The target is a conserved protein with a predicted RNA-binding PUA domain, from Conexivisphaera calida.

Target sequence: MTPLAELDSEGFAVVVTREGMMLVGIPEENIYVPVLTDADAIASIKGQVVVDEGAVRHVVNGANVMRPGIKEYTDFEAGDIVVVKEGMYGKPIAVGVALMPSRELASMSKGAVVRNVHHLRDGAWELLHDEDAKRLISKLVK

Starting binder sequence: MPRVKFNKKYSDEEKEEIIELIEKRKNKLVKRLKKIIRENPDDEDGLKRFFLLVEVYAIYEFMLLALDKQ

Structure prediction before any mutation:
Amino acid sequence: MTPLAELDSEGFAVVVTREGMMLVGIPEENIYVPVLTDADAIASIKGQVVVDEGAVRHVVNGANVMRPGIKEYTDFEAGDIVVVKEGMYGKPIAVGVALMPSRELASMSKGAVVRNVHHLRDGAWELLHDEDAKRLISKLVK
Amino acid sequence: MPRVKFNKKYSDEEKEEIIELIEKRKNKLVKRLKKIIRENPDDEDGLKRFFLLVEVYAIYEFMLLALDKQ
Repeated sequence: MTPLAELDSEGFAVVVTREGMMLVGIPEENIYVPVLTDADAIASIKGQVVVDEGAVRHVVNGANVMRPGIKEYTDFEAGDIVVVKEGMYGKPIAVGVALMPSRELASMSKGAVVRNVHHLRDGAWELLHDEDAKRLISKLVK
Repeated sequence: MPRVKFNKKYSDEEKEEIIELIEKRKNKLVKRLKKIIRENPDDEDGLKRFFLLVEVYAIYEFMLLALDKQ
């Protein structure tokens, strides 16, 4: 894995695998998730939650996904990568890590369920998301 | 403090291309930063966006420093 940018003050890093896949990570916790712009990688993630309209704003500002905001979910275990989707179009808005198995959600009324690692409009997204950014990154990694 | 590491050594021609792209990105960020302050100077969400973009700008500055050190 080849580091591209590491931001110690924010506690995340952008890294590139030998195959050219970009990941967003928290290196001190050994957590790495695919970038939101990699549609194939995001589509392959089995763990999913769909959040209500009110939760979307908080998630795209970096908030963890809380039980009351979850409308739908698939099966997952604690530690699984989970994609967070908005409810209107089913679009991914964040990728995170499950804090507990999905079977516990039916009896929960509150608390954090998915740790937000990477979301729309975060620092990694700003580095990677548009065509000018993609062109720059392509020059850096090739 | 941002840290940038490149495991690839770039030729002078590659560096010129990369620097040009970084400067273009920095100029776009400056315009976005000015727009946030001009339009919504007291908006709390706008201030959060402002400081995030300053951090992204700092990443680009550290990229330039890392290229210069090669």

All structures and changes in binding here are computed, not measured.

The first variant, I18V/L52K, is far inferior to the starting design by the score. In that design, Ile18 on the binder's first helix rests against target Leu140, and Leu52 on its second helix covers target Asp122 and Gly123. Valine shortens one hydrophobic contact, while lysine brings a positive charge near target Arg121. Either could hurt, but the variant has no reliable docking arrangement to inspect.

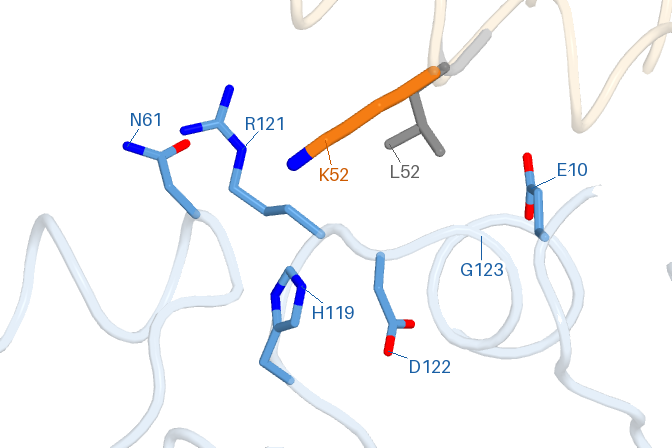
L52K on the earlier pose near target Arg121, Asp122 and Gly123, with the old side chain gray, the new one orange and target residues blue. Only one of the repeated predictions is pictured each time, with dashes for its possible hydrogen bonds; the text follows the consensus of the predictions, so the two can differ.

With P2Y/E55I, predicted affinity falls steeply. The binder's Pro2, in the N-terminal loop, has no consistent contact to lose, and its Glu55, on the second helix, lies near the like-charged target Glu10. Removing that repulsion looks attractive on paper, yet the variant cannot be placed with confidence, and the old contacts do not explain why.

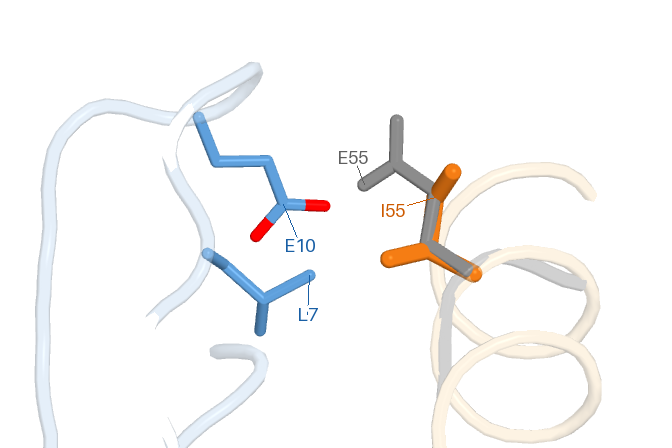
E55I on the earlier pose, beside target Leu7 and Glu10.

R49H/E55K makes the modelled interface deteriorate badly, leaving the binding mode uncertain. Arg49, on the binder's second helix, lies along target Arg121 despite their shared charge, hydrogen-bonds to its backbone and forms a salt bridge with target Glu126. Histidine is shorter and mostly neutral, so it probably cannot do all this. Any attraction between the binder's new Lys55 and target Glu10 fails to rescue the pair.

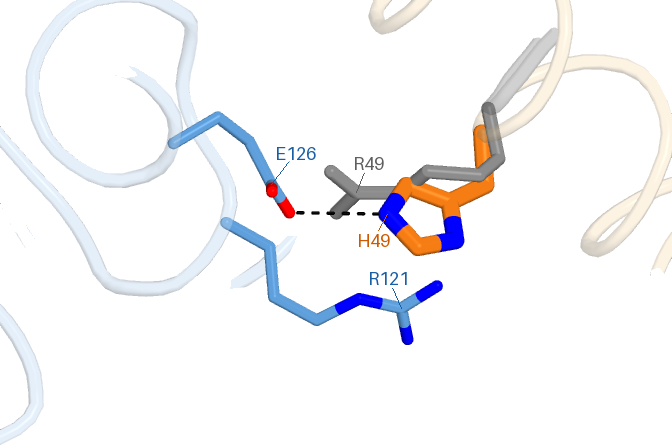
R49H with target Arg121 and Glu126.

Predicted affinity also decreases sharply for P2Y/R32N, which finds no dependable pose. Arg32, on the binder's first helix, supplies another salt bridge to target Glu126, and asparagine has neither its charge nor its reach. That is a plausible cause, although the tyrosine has now appeared in two poor variants and may contribute.

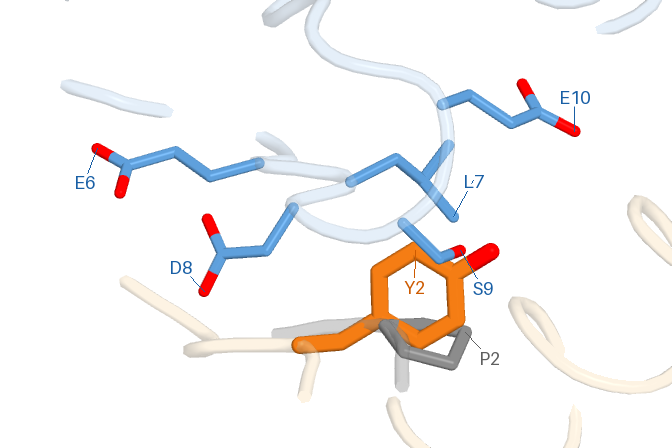
P2Y on the earlier pose, alongside target residues Glu6 to Glu10.

R49W/I59L is much inferior by the score, and its placement is unresolved. Tryptophan offers a broad surface but cannot replace the salt bridge from binder Arg49 to target Glu126. Meanwhile, leucine moves the branch point of binder Ile59, which touches target Leu127 from the second helix, so a poorer fit there is possible too.

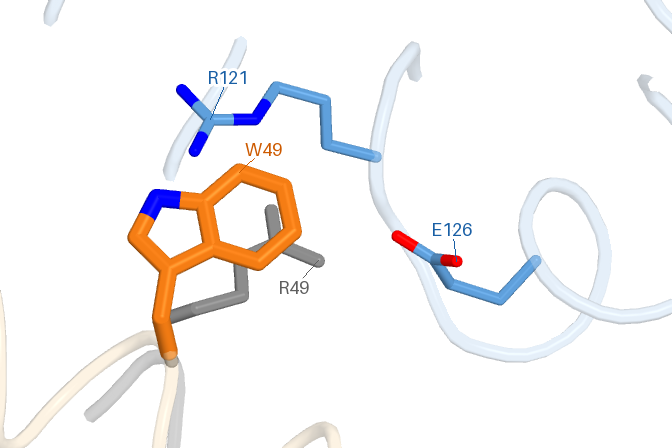
R49W on the earlier pose, next to target Arg121 and Glu126.

Under V4T/L21N, the modelled interface deteriorates severely and no clear pose emerges. Val4, on the binder's strand, has no stable contact at this stage, whereas Leu21, on its first helix, nestles against target Arg135, Leu136 and Lys139. Arginine and lysine have long hydrocarbon stems that suit a leucine neighbor, making the small, polar asparagine the likelier culprit.

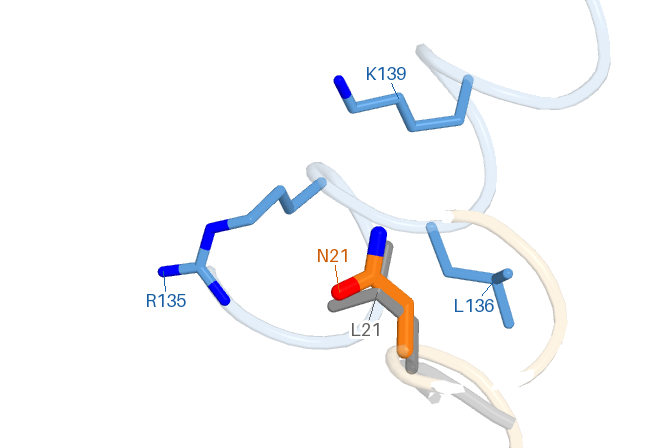
L21N on the earlier pose, facing target Arg135, Leu136 and Lys139.

For L29F/L52I, predicted affinity increases. Leu29, on the binder's first helix, had no regular contact, but the larger phenylalanine reaches target Glu126. Binder Ile52 only grazes target Arg121, Asp122, Gly123 and Glu126, where leucine sat firmly on the middle two. Elsewhere, binder Lys48 gains a hydrogen bond to the backbone of target Asn61, and binder Val56 now meets target Gly123. The second helix may be seated better, though neither substitution can take sole credit. Both carry forward into the new running best.

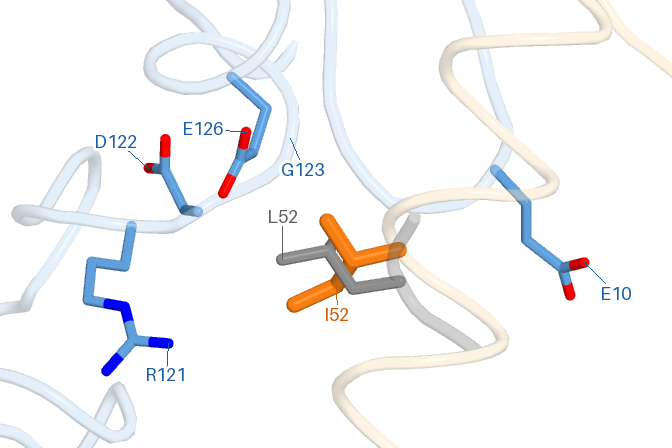
L52I near target Arg121, Asp122, Gly123 and Glu126.

R3L/E55A is far inferior to this running best by the score, with no trustworthy pose. Binder Arg3, which began with a salt bridge to target Asp8, now pairs with it backbone to backbone. Leucine could keep that bond in principle, but gives up the complementary charge. Alanine removes the acid at binder position 55, again without a rescue from relieving the repulsion with target Glu10.

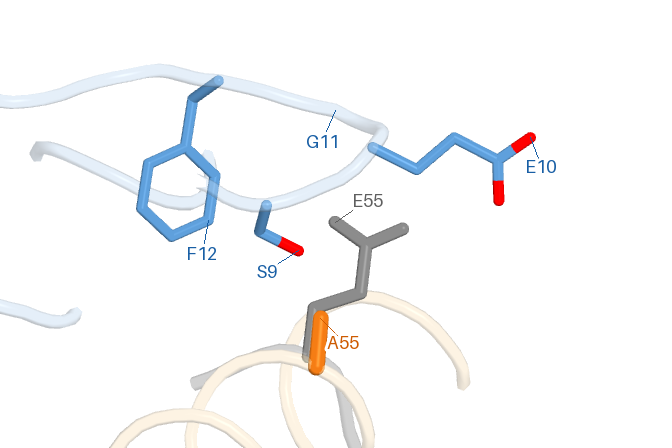
E55A on the earlier pose, near target Ser9, Glu10 and Phe12.

R3S/R49Y brings a large decrease in predicted affinity, and the docking becomes indeterminate. The binder loses positive charges beside both target Asp8 and Glu126. Histidine, tryptophan and tyrosine have now all fared poorly at binder position 49, consistent with a need for arginine's reach and charge, although each came with another substitution.

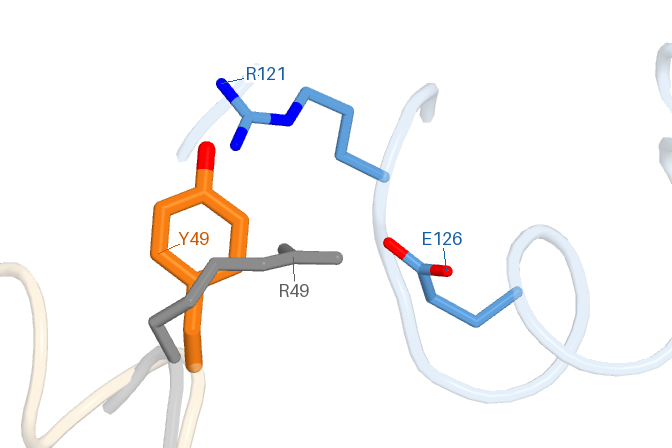
R49Y on the earlier pose, with target Arg121 and Glu126.

The modelled interface deteriorates greatly with Y10S/D45V, to the point that no pose is credible. Tyr10, in the loop after the binder's strand, both leans on target Leu140 and hydrogen-bonds to its backbone. Serine keeps a hydroxyl but lacks the ring that positions it. Asp45, on the binder's second helix, only brushes target Asn61, so the tyrosine seems the greater loss.

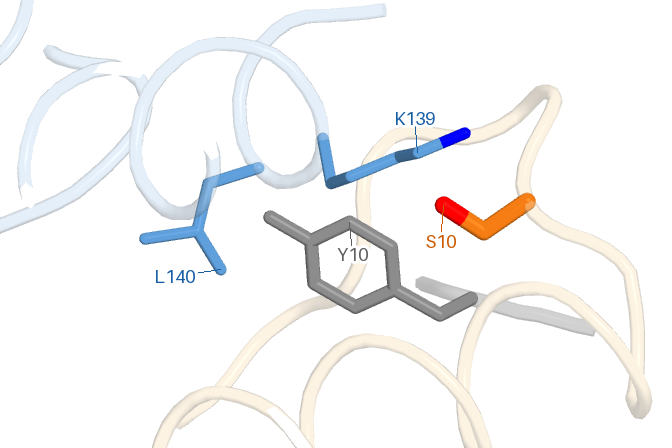
Y10S on the earlier pose, beside target Lys139 and Leu140.

K5S/E55D leaves predicted affinity essentially unchanged. On the binder's strand, Lys5 paired with the backbone of target Glu6, while Ser5 bonds to the backbone of target Pro3. The shorter binder Asp55 is no longer close to target Glu10 and just skims target Leu7. Binder Lys28 gains a salt bridge to target Asp130, and binder Ile59 loses touch with target Phe12. These changes may cancel out, and neither substitution is kept.

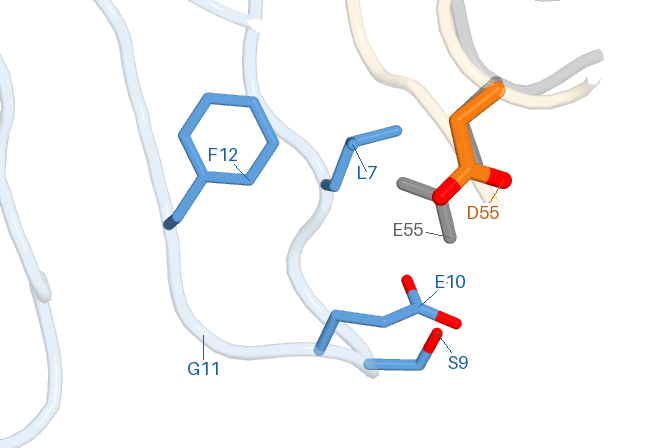
E55D among target Leu7, Ser9, Glu10 and Phe12.

E14Y/I59M is inferior by the score by a wide margin and has no well-defined pose. Glu14, on the binder's first helix, makes only glancing contact with target Lys142, but binder Ile59 fits among target Leu7, Ser9, Phe12 and Leu127 in the running best. Methionine is hydrophobic too, though more flexible. Together with the earlier leucine, this hints that isoleucine's shape matters here.

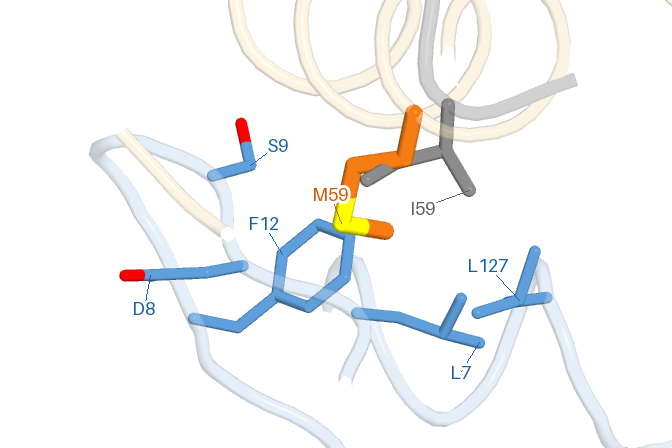
I59M on the earlier pose, amid target Leu7, Ser9, Phe12 and Leu127.

With P2A/L53A, predicted affinity decreases heavily. Binder Leu53, on the second helix, lay against target Glu126, and alanine makes no lasting contact. The binder shifts, and its Ala2 settles on target Leu7 and Leu127, whereas proline only skirted target Asp8 and Ser9. Binder Asn7 loses its backbone pairing with target Leu4, and binder Leu21 leaves target Lys139. The new contacts apparently cannot make up for those disrupted.

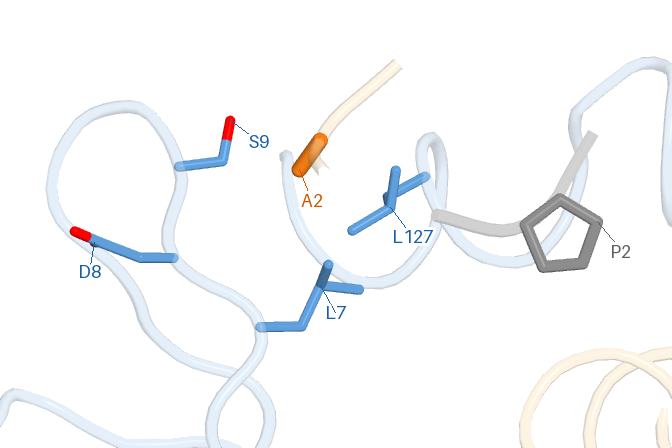
P2A near target Leu7, Asp8, Ser9 and Leu127, with the old binder laid onto the new pose.

P2S/E55T causes a major deterioration of the modelled interface, with no convincing placement. Neither original binder residue has strong favorable contacts, so the contacts explain little. Serine may loosen the N-terminus, and threonine is a poor helix former. Of the replacements at binder position 55, only the acidic one has appeared in a variant that holds its ground.

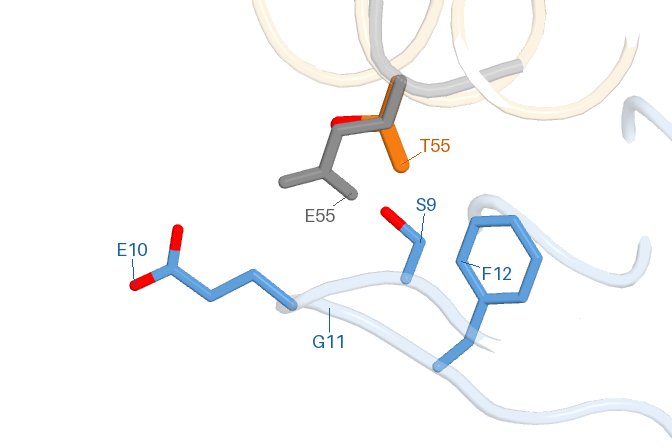
E55T on the earlier pose, close to target Ser9, Glu10 and Phe12.

By the score, V4I/V56A is far inferior. In the running best, binder Val4 touches target Leu7, a contact that isoleucine fails to maintain despite its extra carbon. Binder Val56, on the second helix, spans target Phe12, Gly123 and Leu127, while alanine reaches only Leu127. Binder Phe6 also loses target Ala5, and binder Ile59 loses target Phe12. The packing seems sensitive to even small changes in size.

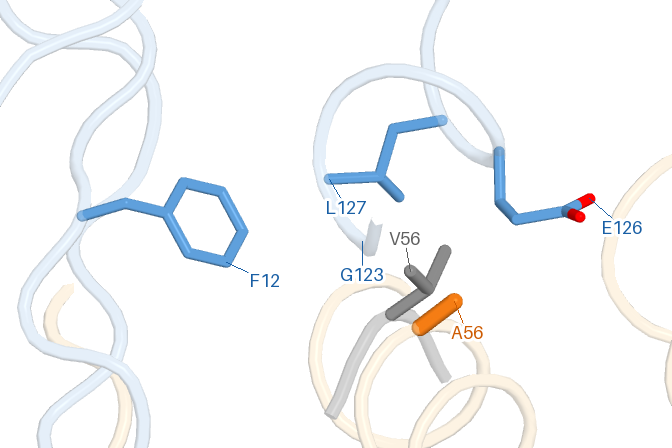
V56A facing target Phe12, Gly123, Glu126 and Leu127.

Predicted affinity decreases with F29I/I52V, though less drastically. Binder Ile29 lacks the phenylalanine's contact with target Glu126, while binder Val52 makes the same faint contacts as isoleucine, and binder Glu55 newly touches target Phe12. Losing the ring is the more visible explanation, but the smaller valine could also contribute.

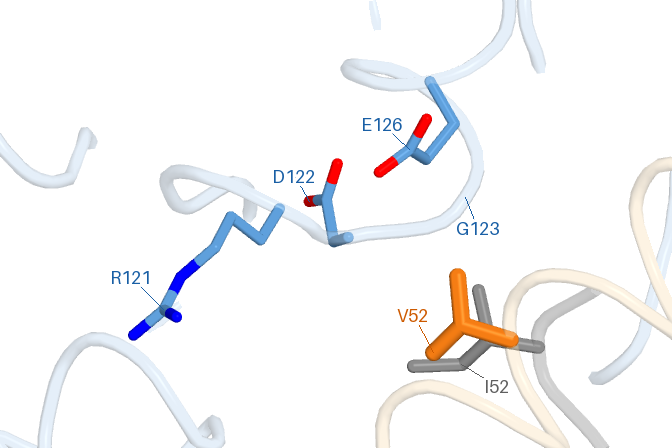
I52V beside target Arg121, Asp122, Gly123 and Glu126.

K8S/V56A makes the modelled interface deteriorate markedly, and the binder's position becomes uncertain. Its loop residue Lys8 lies against target Leu4 and hydrogen-bonds to the backbone of target Lys142, linking the two ends of the target chain. Serine is probably too short for that. A second poor result with alanine at binder position 56 also strengthens the case for valine.

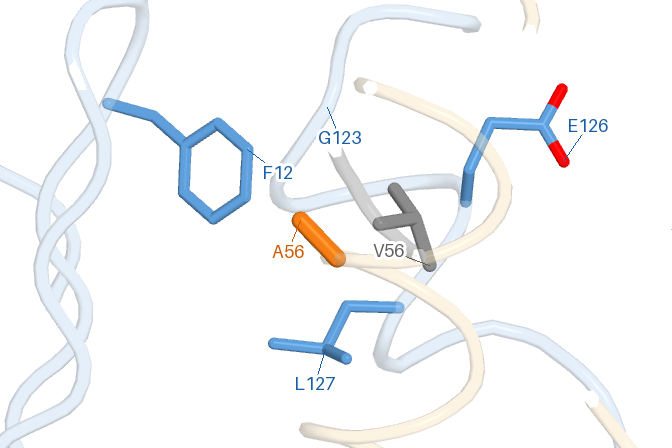
V56A on the earlier pose, with target Phe12, Gly123 and Leu127.

N7R/K8Y is greatly inferior by the score and yields no reliable complex. Binder Asn7, just past the strand, sits against target Pro3 and Leu4 and hydrogen-bonds to both backbones. Arginine may crowd this close fit, while tyrosine replaces the flexible binder Lys8 with a rigid ring that may be unable to reproduce its contacts.

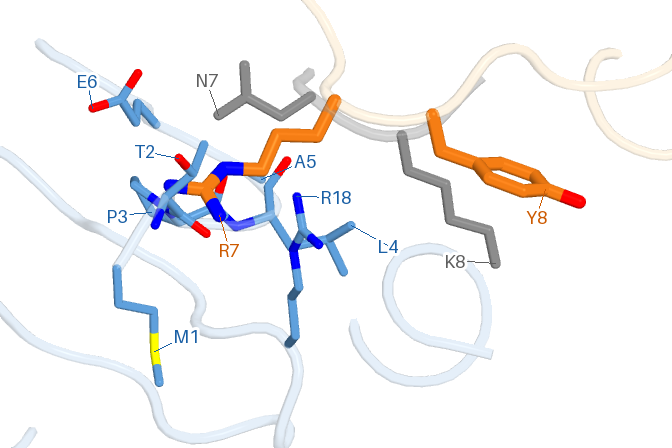
N7R/K8Y on the earlier pose, near target Thr2, Pro3, Leu4 and Ala5.

With P2R/R25L, the modelled interface improves. Binder Arg2 rests on target Ser9, which proline scarcely reached. On the binder's first helix, Arg25 had a hydrogen bond to the backbone of target Glu126 and a salt bridge with target Asp130. Leucine gives up both, but keeps the contacts with target Asp132 and Ala133 and adds packing against Asp130 and Leu136. Binder Lys28 takes over the salt bridge to target Asp130, while binder Ile59 loses target Phe12. Extra hydrophobic burial with the charge pairing preserved may explain the gain, though the substitutions are not tested separately. Both are kept.

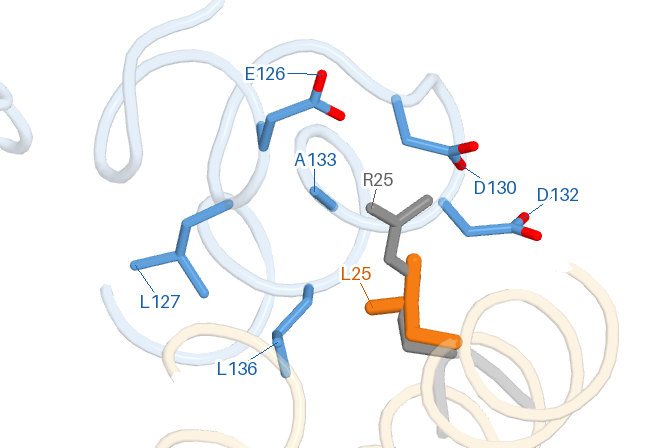
R25L among target Glu126, Asp130, Asp132, Ala133 and Leu136.

The overall best design carries P2R/R25L/L29F/L52I. It is far superior to the start by the score, and its interface is predicted with confidence.

Final binder sequence: MRRVKFNKKYSDEEKEEIIELIEKLKNKFVKRLKKIIRENPDDEDGLKRFFILVEVYAIYEFMLLALDKQ

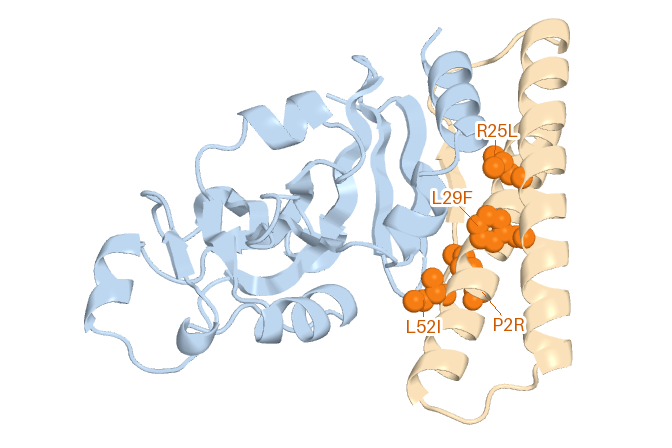
The whole final complex, with the target pale blue, the binder pale orange and side chains that differ from the start as orange spheres.

The predictions favor a binder that pairs backbones with the target's N-terminal strand and covers its C-terminal helices with hydrophobic side chains. Binder Arg3, Lys5 and Asn7 supply the pairing, with Val4 against target Leu7 and the long Lys8 reaching the target's C-terminus. Aromatic binder residues Phe6 and Tyr10 meet target Leu140, while aliphatic Ile18, Leu21, Ile22 and Leu25 surround target Leu136. Binder Val56, Ile59 and Tyr60 cover target Leu127.

Around that core, the predictions favor long, positive side chains: binder Arg32 and Arg49 for target Glu126, and binder Lys24 and Lys28 for the acidic patch at target Asp130 and Asp132. Binder Ile52 and Leu53 add nonpolar contact with target Glu126. Arginine at binder position 2 and phenylalanine at 29 belong to improving pairs, although Phe29 has no steady target contact in the final model.

Since every variant changes two residues, the cautions are inferences. The predictions argue against shrinking or polarizing the binder's hydrophobic contacts, reshaping its Ile59, putting rings in place of its Arg49, or removing the acid at its position 55 merely because target Glu10 is nearby.